The target is an F5/8 type C domain-containing protein from Nitrosopumilus sp.

Target sequence: MENNDHGSEINWVEVIKKEARGYNDIDLGEVQHIDKESITTQKGNINKDRFYIPKKFVQRFDGNTLWFTLTSEDLNLYKIDKDR

Starting antibody Fv, numbered sequentially along each chain: VH: EVQLQESGPSLVKPSQTLSLTCSVTGDSVRSDERSWIRKFPGNKLEYMGYIDPFGGTEYHPSLKSRISITRDTSKNQYYLQLNSVTTEDTATYYCASNLLDVWGAGTTVTVSS VL: DIVLTQSPATLSVTPGDSVSLSCRASQSVSQLLHWYQQKSHESPRLLIKYALLRESGIPSRFSGSGSGTDFTLSINSVETEDFGMYFCQQSNDLISTFGGGTKLEIK

A model of the two together, with the target as the first chain:
Amino acid sequence: MENNDHGSEINWVEVIKKEARGYNDIDLGEVQHIDKESITTQKGNINKDRFYIPKKFVQRFDGNTLWFTLTSEDLNLYKIDKDR
Amino acid sequence: EVQLQESGPSLVKPSQTLSLTCSVTGDSVRSDERSWIRKFPGNKLEYMGYIDPFGGTEYHPSLKSRISITRDTSKNQYYLQLNSVTTEDTATYYCASNLLDVWGAGTTVTVSS
Amino acid sequence: DIVLTQSPATLSVTPGDSVSLSCRASQSVSQLLHWYQQKSHESPRLLIKYALLRESGIPSRFSGSGSGTDFTLSINSVETEDFGMYFCQQSNDLISTFGGGTKLEIK
Repeated sequence: MENNDHGSEINWVEVIKKEARGYNDIDLGEVQHIDKESITTQKGNINKDRFYIPKKFVQRFDGNTLWFTLTSEDLNLYKIDKDR
Repeated sequence: EVQLQESGPSLVKPSQTLSLTCSVTGDSVRSDERSWIRKFPGNKLEYMGYIDPFGGTEYHPSLKSRISITRDTSKNQYYLQLNSVTTEDTATYYCASNLLDVWGAGTTVTVSS
Repeated sequence: DIVLTQSPATLSVTPGDSVSLSCRASQSVSQLLHWYQQKSHESPRLLIKYALLRESGIPSRFSGSGSGTDFTLSINSVETEDFGMYFCQQSNDLISTFGGGTKLEIK
């Protein structure tokens, strides 16, 4: 597998439970679920902060971290309300 | 733990609208993709559609003209509405979450004149 | 639509046998293929996700393999509680599809 910076296929099995980070090292937690067009990440165990992020924002997977191009300005657009 | 439970009528007449409710406990209904699946006589499963955390929906193409999935976050419930039913809609209906790792117990709906 | 074809339709075995259940997709689903067990009068139960990953609480005798179009669920040393229906499901499309199922029954 080549790196995914240029649209190469990611090995999605390896990505499950790995760290998820946005632009400038924004912590998105861990990868929980992957479907055709979206990736769900979750940060925390009790106050579960979840992000439902379109795959178009995936930059690369380096074996330890799935990196997204999601910026701090756009973060809240993809954050699921943490209120119950 | 997350739990899902279906409720609604067990008998619906042809041409009527089938309305089912899924009650969610242990999680917010908004926190995940929420799905409806049905199992026909003969053990065939069909994924009917889902509502996503932001209210977006996707539906099975064969049902798109007559299906609606909605939710009410204040009641922590989501809903299936299926219009213009026929006897071919007789099935056990399940609500389920995300990767389909949590399923309700299912509710059997018979469409009969 | 991605069609999932499961074979065999029925598999009759004695407890202690090891078995393999096949799921073939009409086009690649990458690793977005999941396996469920459904016993009589119960809801489906997730066994294996993403072709390879055993769900929490599932016995180690269950394992999955495959990628792309050819997938296998293996049960090493079948136990009496394992009899029932097994379904594969793909999530590569926005709207998932299921296989037709394999019935695992006592010989």

All structures and outcomes here come from a structural model and remain untested predictions.

## Light Y50

Light Y50, in CDR-L2, rests against the target's I16 and hydrogen-bonds to H33 and the I34 backbone. What does Y50→A do?

It is predicted to impair binding severely, and the model finds no reliable complex. Alanine offers neither ring nor hydroxyl, so tyrosine probably anchors this patch.

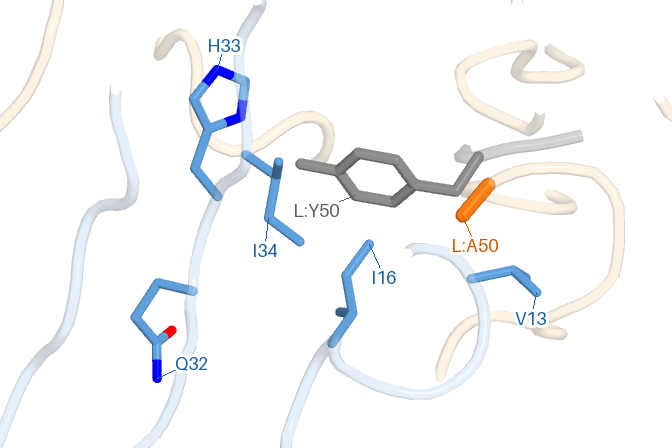
Light Y50→A near target I16, H33 and I34, with the old side chain gray, the new orange and the target blue. Only one of the repeated predictions is pictured each time, with dashes for its possible hydrogen bonds; the description keeps to bonds found in a majority of the models.

## Heavy S31 and light S91

Heavy S31 lies against the target's R50 and makes a backbone hydrogen bond to it; light S91 grazes target I34, D35 and K36. How do heavy S31→G and light S91→D fare?

Predicted binding is improved, making this variant the incumbent, the best so far. G31 keeps the backbone bond. Despite the target's like-charged D35 nearby, D91 gains a backbone bond to K36 and a salt bridge with it, which light D93 loses. Light Q31 also gains bonds to target N11 and W12. Neither mutation can be credited alone.

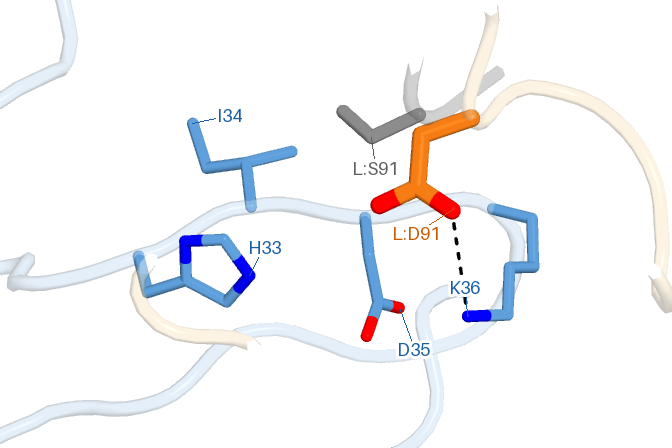
Light S91→D beside target I34, D35 and K36.

## Heavy D32 and P53

Heavy D32 only brushes the target's R50, while heavy P53 nestles against target Y52 and I80. Is there room for D32→Y with P53→W?

The variant ranks far lower, with no dependable binding mode. Tryptophan may crowd the spot that compact proline fills, though tyrosine could share the blame.

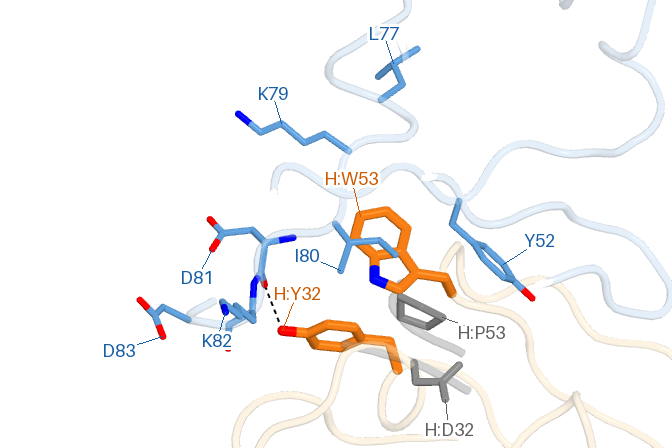
Heavy P53→W and D32→Y with target Y52 and I80.

## Heavy E33 and light D91

Heavy E33 touches and hydrogen-bonds to the target's Y52, close to like-charged D35. Light D91 holds target K36. What follows from heavy E33→L and light D91→W?

The pair is expected to reduce affinity. Both new residues make only glancing contact, and the bonds to Y52 and K36 vanish. This charged patch may suit hydrophobic residues poorly.

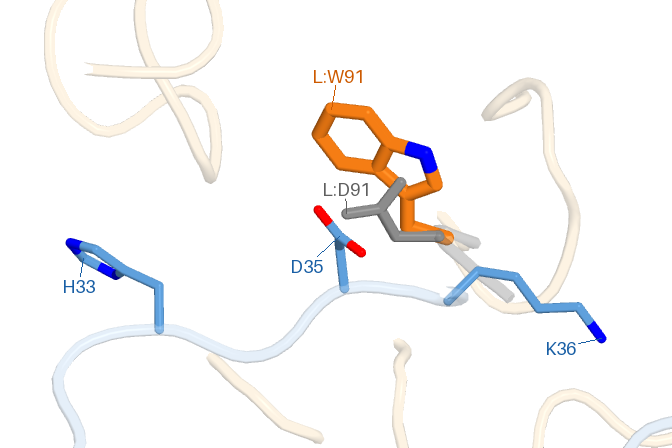
Light D91→W near target D35 and K36.

## Heavy D27 and S28

Heavy D27 forms a salt bridge with the target's R50, and heavy S28 hydrogen-bonds to the target's K82 backbone. What about D27→L with S28→G?

Predicted binding is reduced. Both bonds disappear, as does heavy G31's bond to R50. Heavy V29 and R30 find new contacts, which apparently fail to compensate.

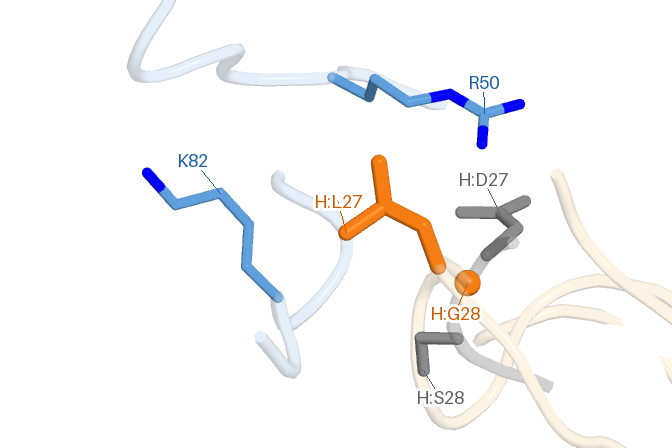
Heavy D27→L and S28→G with target R50 and K82.

## Heavy E33

Glutamate here bonds to the target's Y52 but sits near acidic D35. How does E33→I do alone?

The mutation is predicted to be harmful. Isoleucine still touches Y52 but cannot hydrogen-bond, and heavy R30 loses contacts with target D81 and R84. Removing the charge repulsion seems insufficient without a polar interaction in its place.

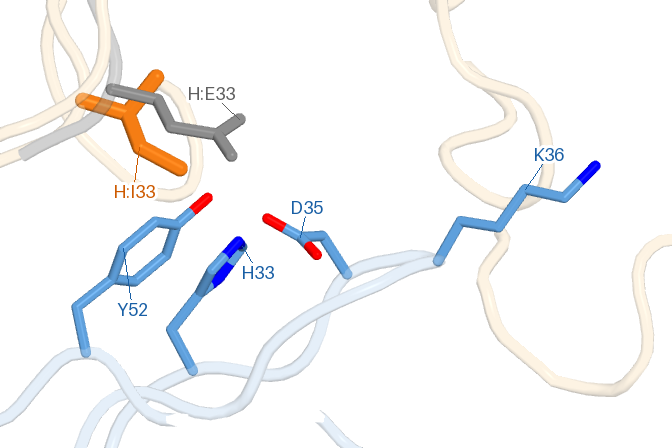
Heavy E33→I beside target D35 and Y52.

## Light L53

Light L53 covers the target's hydrophobic V13 and I16. What happens with the larger ring of L53→F?

The variant ranks lower. Phenylalanine reaches the same residues, while light Q31's bond to target N11 and heavy R30's to target D81 are lost. Local contacts do not explain the drop.

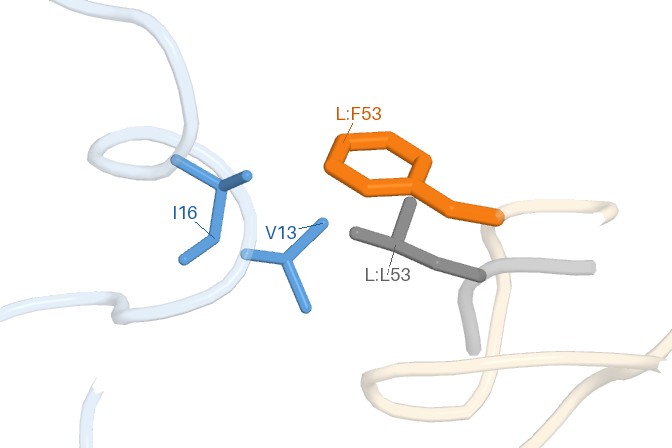
Light L53→F with target V13 and I16.

## Light L53 again

And if that leucine on the target's V13 and I16 becomes small and polar, with L53→S?

This is predicted to impair binding. Serine makes no lasting contact with the target. Taken with phenylalanine, this suggests that a medium-sized aliphatic side chain fits best.

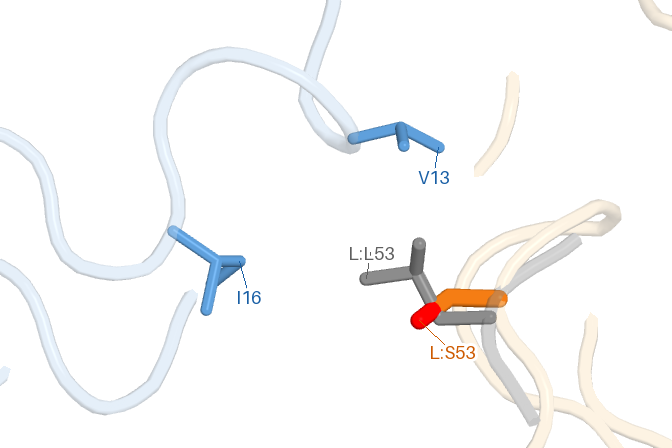
Light L53→S with target V13 and I16.

## Light S30 and D91

Light S30 skims the target's W12, and light D91 bonds to target K36. How does S30→R combine with the reversion D91→S?

Predicted binding is reduced. Arginine only grazes target S8 and W12, serine lacks both bonds to K36, and light Q31 loses its bonds to target N11 and W12. Those losses are the likely cause, though either mutation could be responsible.

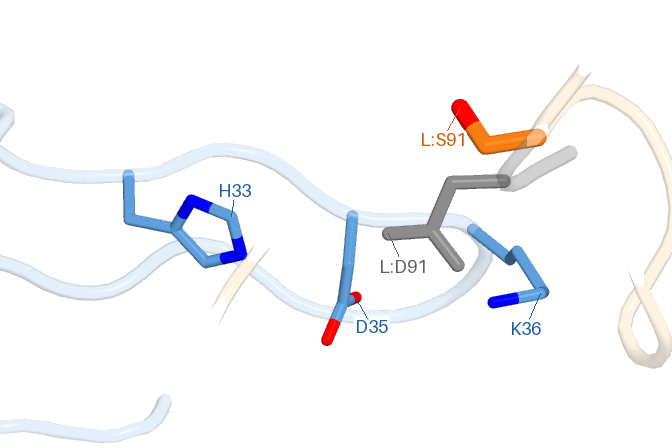
Light D91→S near target D35 and K36.

## Heavy D32 and light D91

Heavy D32 hardly reaches the target's R50, while light D91 pairs with target K36 beside D35. What comes of heavy D32→W with the charge reversal light D91→K?

Predicted binding is essentially unchanged, so the incumbent stays. Tryptophan spreads over target Q32, H33, T40 and R50. Lysine forms a salt bridge with D35 and keeps the backbone bond to K36. Either charge may find a partner here, although the two mutations could be offsetting each other.

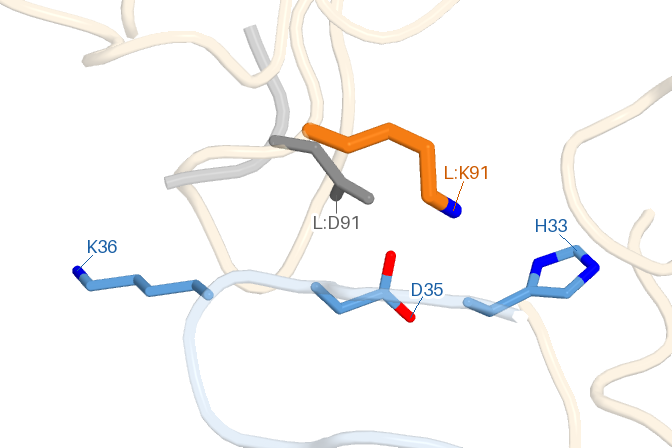
Light D91→K near target D35 and K36.

## Heavy F54 and L99

Heavy F54 sits against the target's Y52, Y78 and K79, and heavy L99 against target H33. Where do F54→V and L99→N lead?

They are expected to reduce affinity sharply, and no trustworthy complex emerges. Shrinking one hydrophobic residue and making another polar probably removes important packing, but their shares cannot be separated.

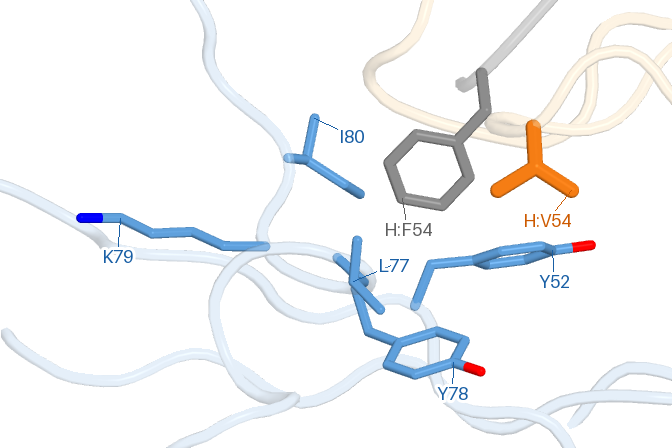
Heavy F54→V among target Y52, Y78 and K79.

## Heavy N98

In the incumbent, heavy N98 of CDR-H3 makes a backbone hydrogen bond to the target's H33. Does N98→I matter?

It is predicted to be harmless but no advance, and is not kept. Isoleucine leans on H33 instead, so packing seems to substitute for the bond.

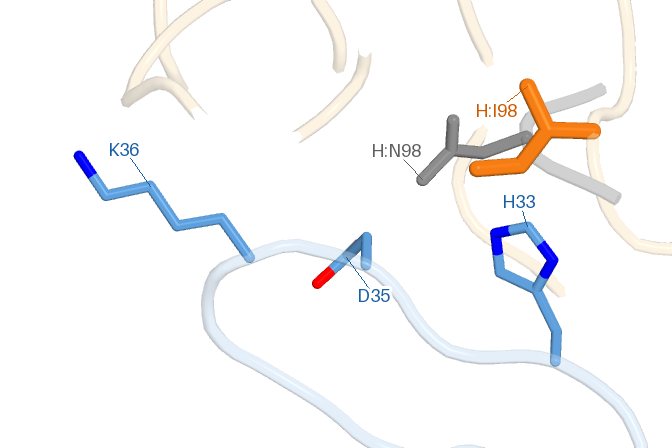
Heavy N98→I beside target H33.

## Heavy R30 and E33

Heavy R30 bonds to the backbone of target D81 and R84, near R84's positive charge. Heavy E33 bonds to target Y52, near D35's negative charge. What do R30→N and E33→K bring?

Together they are predicted to improve binding and become part of the incumbent. N30 only lightly touches the target's loop, while K33 forms a salt bridge with D35. Two like-charge pairings are gone, and lysine supplies a polar interaction that leucine and isoleucine could not. Either change may explain the gain.

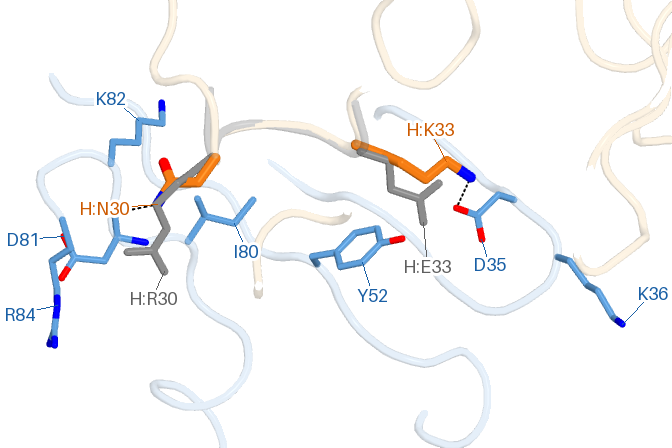
Heavy R30→N and E33→K with target D35, Y52, D81 and R84.

## Light S30 and D91 again

Light S30 still skims the target's W12; light D91 now lies against target D35 and keeps its backbone bond to K36. What of S30→G with D91→S?

The variant ranks lower. Glycine makes no stable contact, serine loses the K36 bond, and light L32 leaves D35. Both reversions to serine show these last two losses, which suggests, without isolating it, a role for position 91.

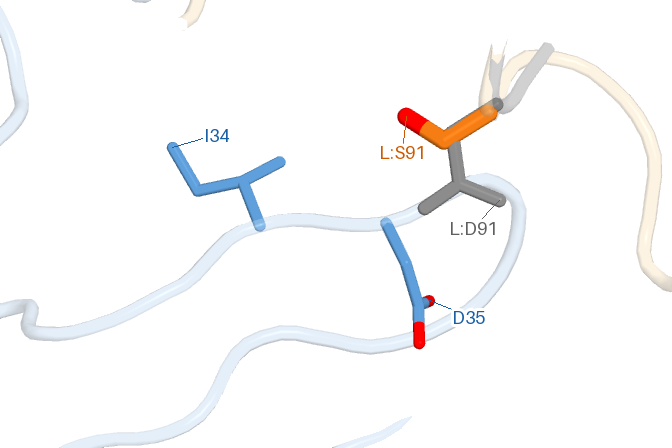
Light D91→S with target I34 and D35.

## Light S30

With light S30 making only faint contact with the target's W12, what does S30→E do?

It is expected to enhance affinity and joins the incumbent. Glutamate hydrogen-bonds to W12, and light L32 gains contact with target I34. A longer side chain that accepts hydrogen bonds plausibly suits tryptophan's ring NH.

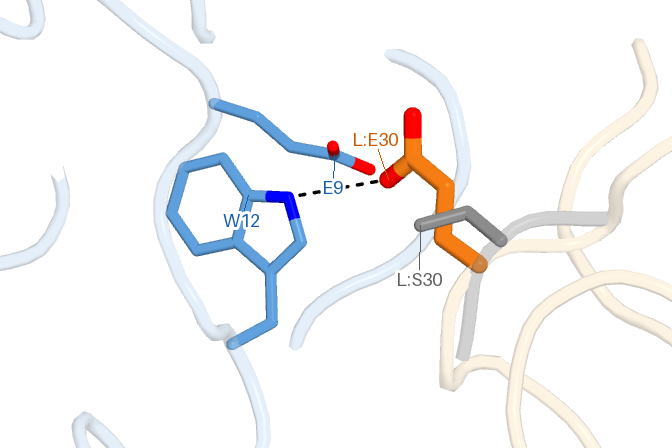
Light S30→E near target E9 and W12.

## Light Q31

Light Q31 touches the target's V13 and hydrogen-bonds to the W12 backbone. How does Q31→F compare?

The mutation is predicted to be harmful. The ring lies against W12 and V13, but the hydrogen bond is gone, along with light E30's bond to W12. Packing apparently cannot replace these polar links.

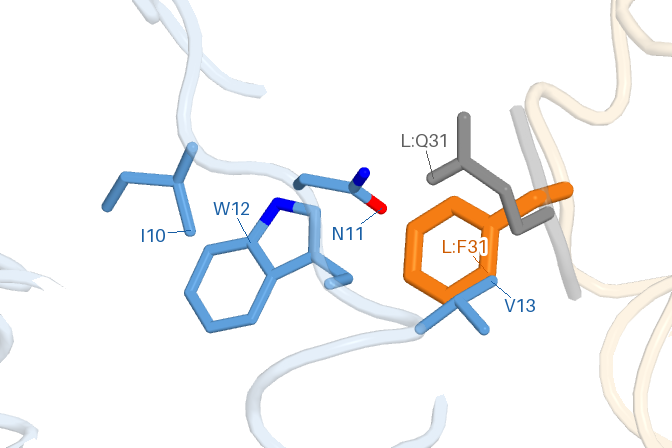
Light Q31→F beside target W12 and V13.

## Light D93

Light D93, once paired with the target's K36, now only brushes it. What is the effect of D93→S?

Predicted binding is improved, and the mutation is kept. Serine touches K36 just as lightly, so the contacts give no explanation.

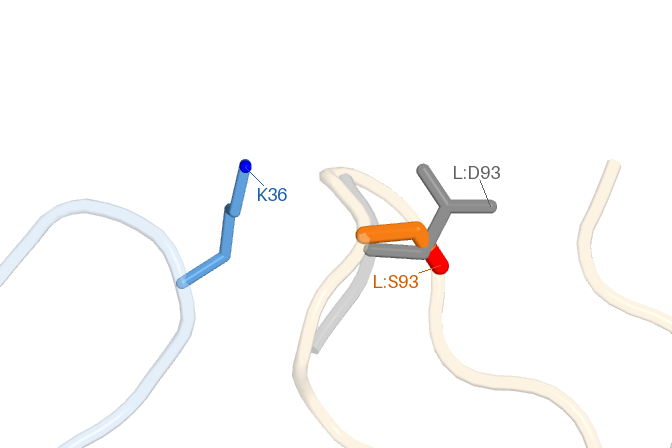
Light D93→S near target K36.

## The resulting design

This incumbent is the best overall and ranks far higher than the start, with a confidently predicted interface. It carries heavy R30→N, S31→G and E33→K, and light S30→E, S91→D and D93→S.

Its sequence: VH: EVQLQESGPSLVKPSQTLSLTCSVTGDSVNGDKRSWIRKFPGNKLEYMGYIDPFGGTEYHPSLKSRISITRDTSKNQYYLQLNSVTTEDTATYYCASNLLDVWGAGTTVTVSS VL: DIVLTQSPATLSVTPGDSVSLSCRASQSVEQLLHWYQQKSHESPRLLIKYALLRESGIPSRFSGSGSGTDFTLSINSVETEDFGMYFCQQDNSLISTFGGGTKLEIK

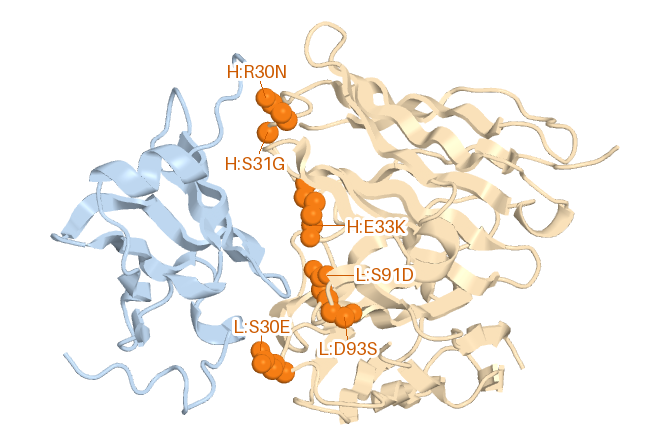
The final complex, with the target pale blue, the binder pale orange and changed side chains as orange spheres.

## What the target wants

The predictions favor hydrophobic packing flanked by matched polar groups. The target's V13, I16 and I34 suit tyrosine at light 50, with leucine at light 53 covering V13 and I16. Proline and phenylalanine at heavy 53 and 54 meet the target's Y52 and I80, and leucine at heavy 99 meets H33, though these were changed only in pairs.

Around them, the model favors an acid at heavy 27 for target R50, serine at heavy 28 for the K82 backbone, lysine at heavy 33 for D35, and glutamate and glutamine at light 30 and 31 for W12. At light 91, aspartate and lysine both preserve the backbone bond to target K36.

The predictions argue against stripping light Y50, resizing light L53, or replacing the polar residues at heavy 33 and light 31 with hydrophobic ones. Combinations that disturb heavy P53 or F54 fare especially badly.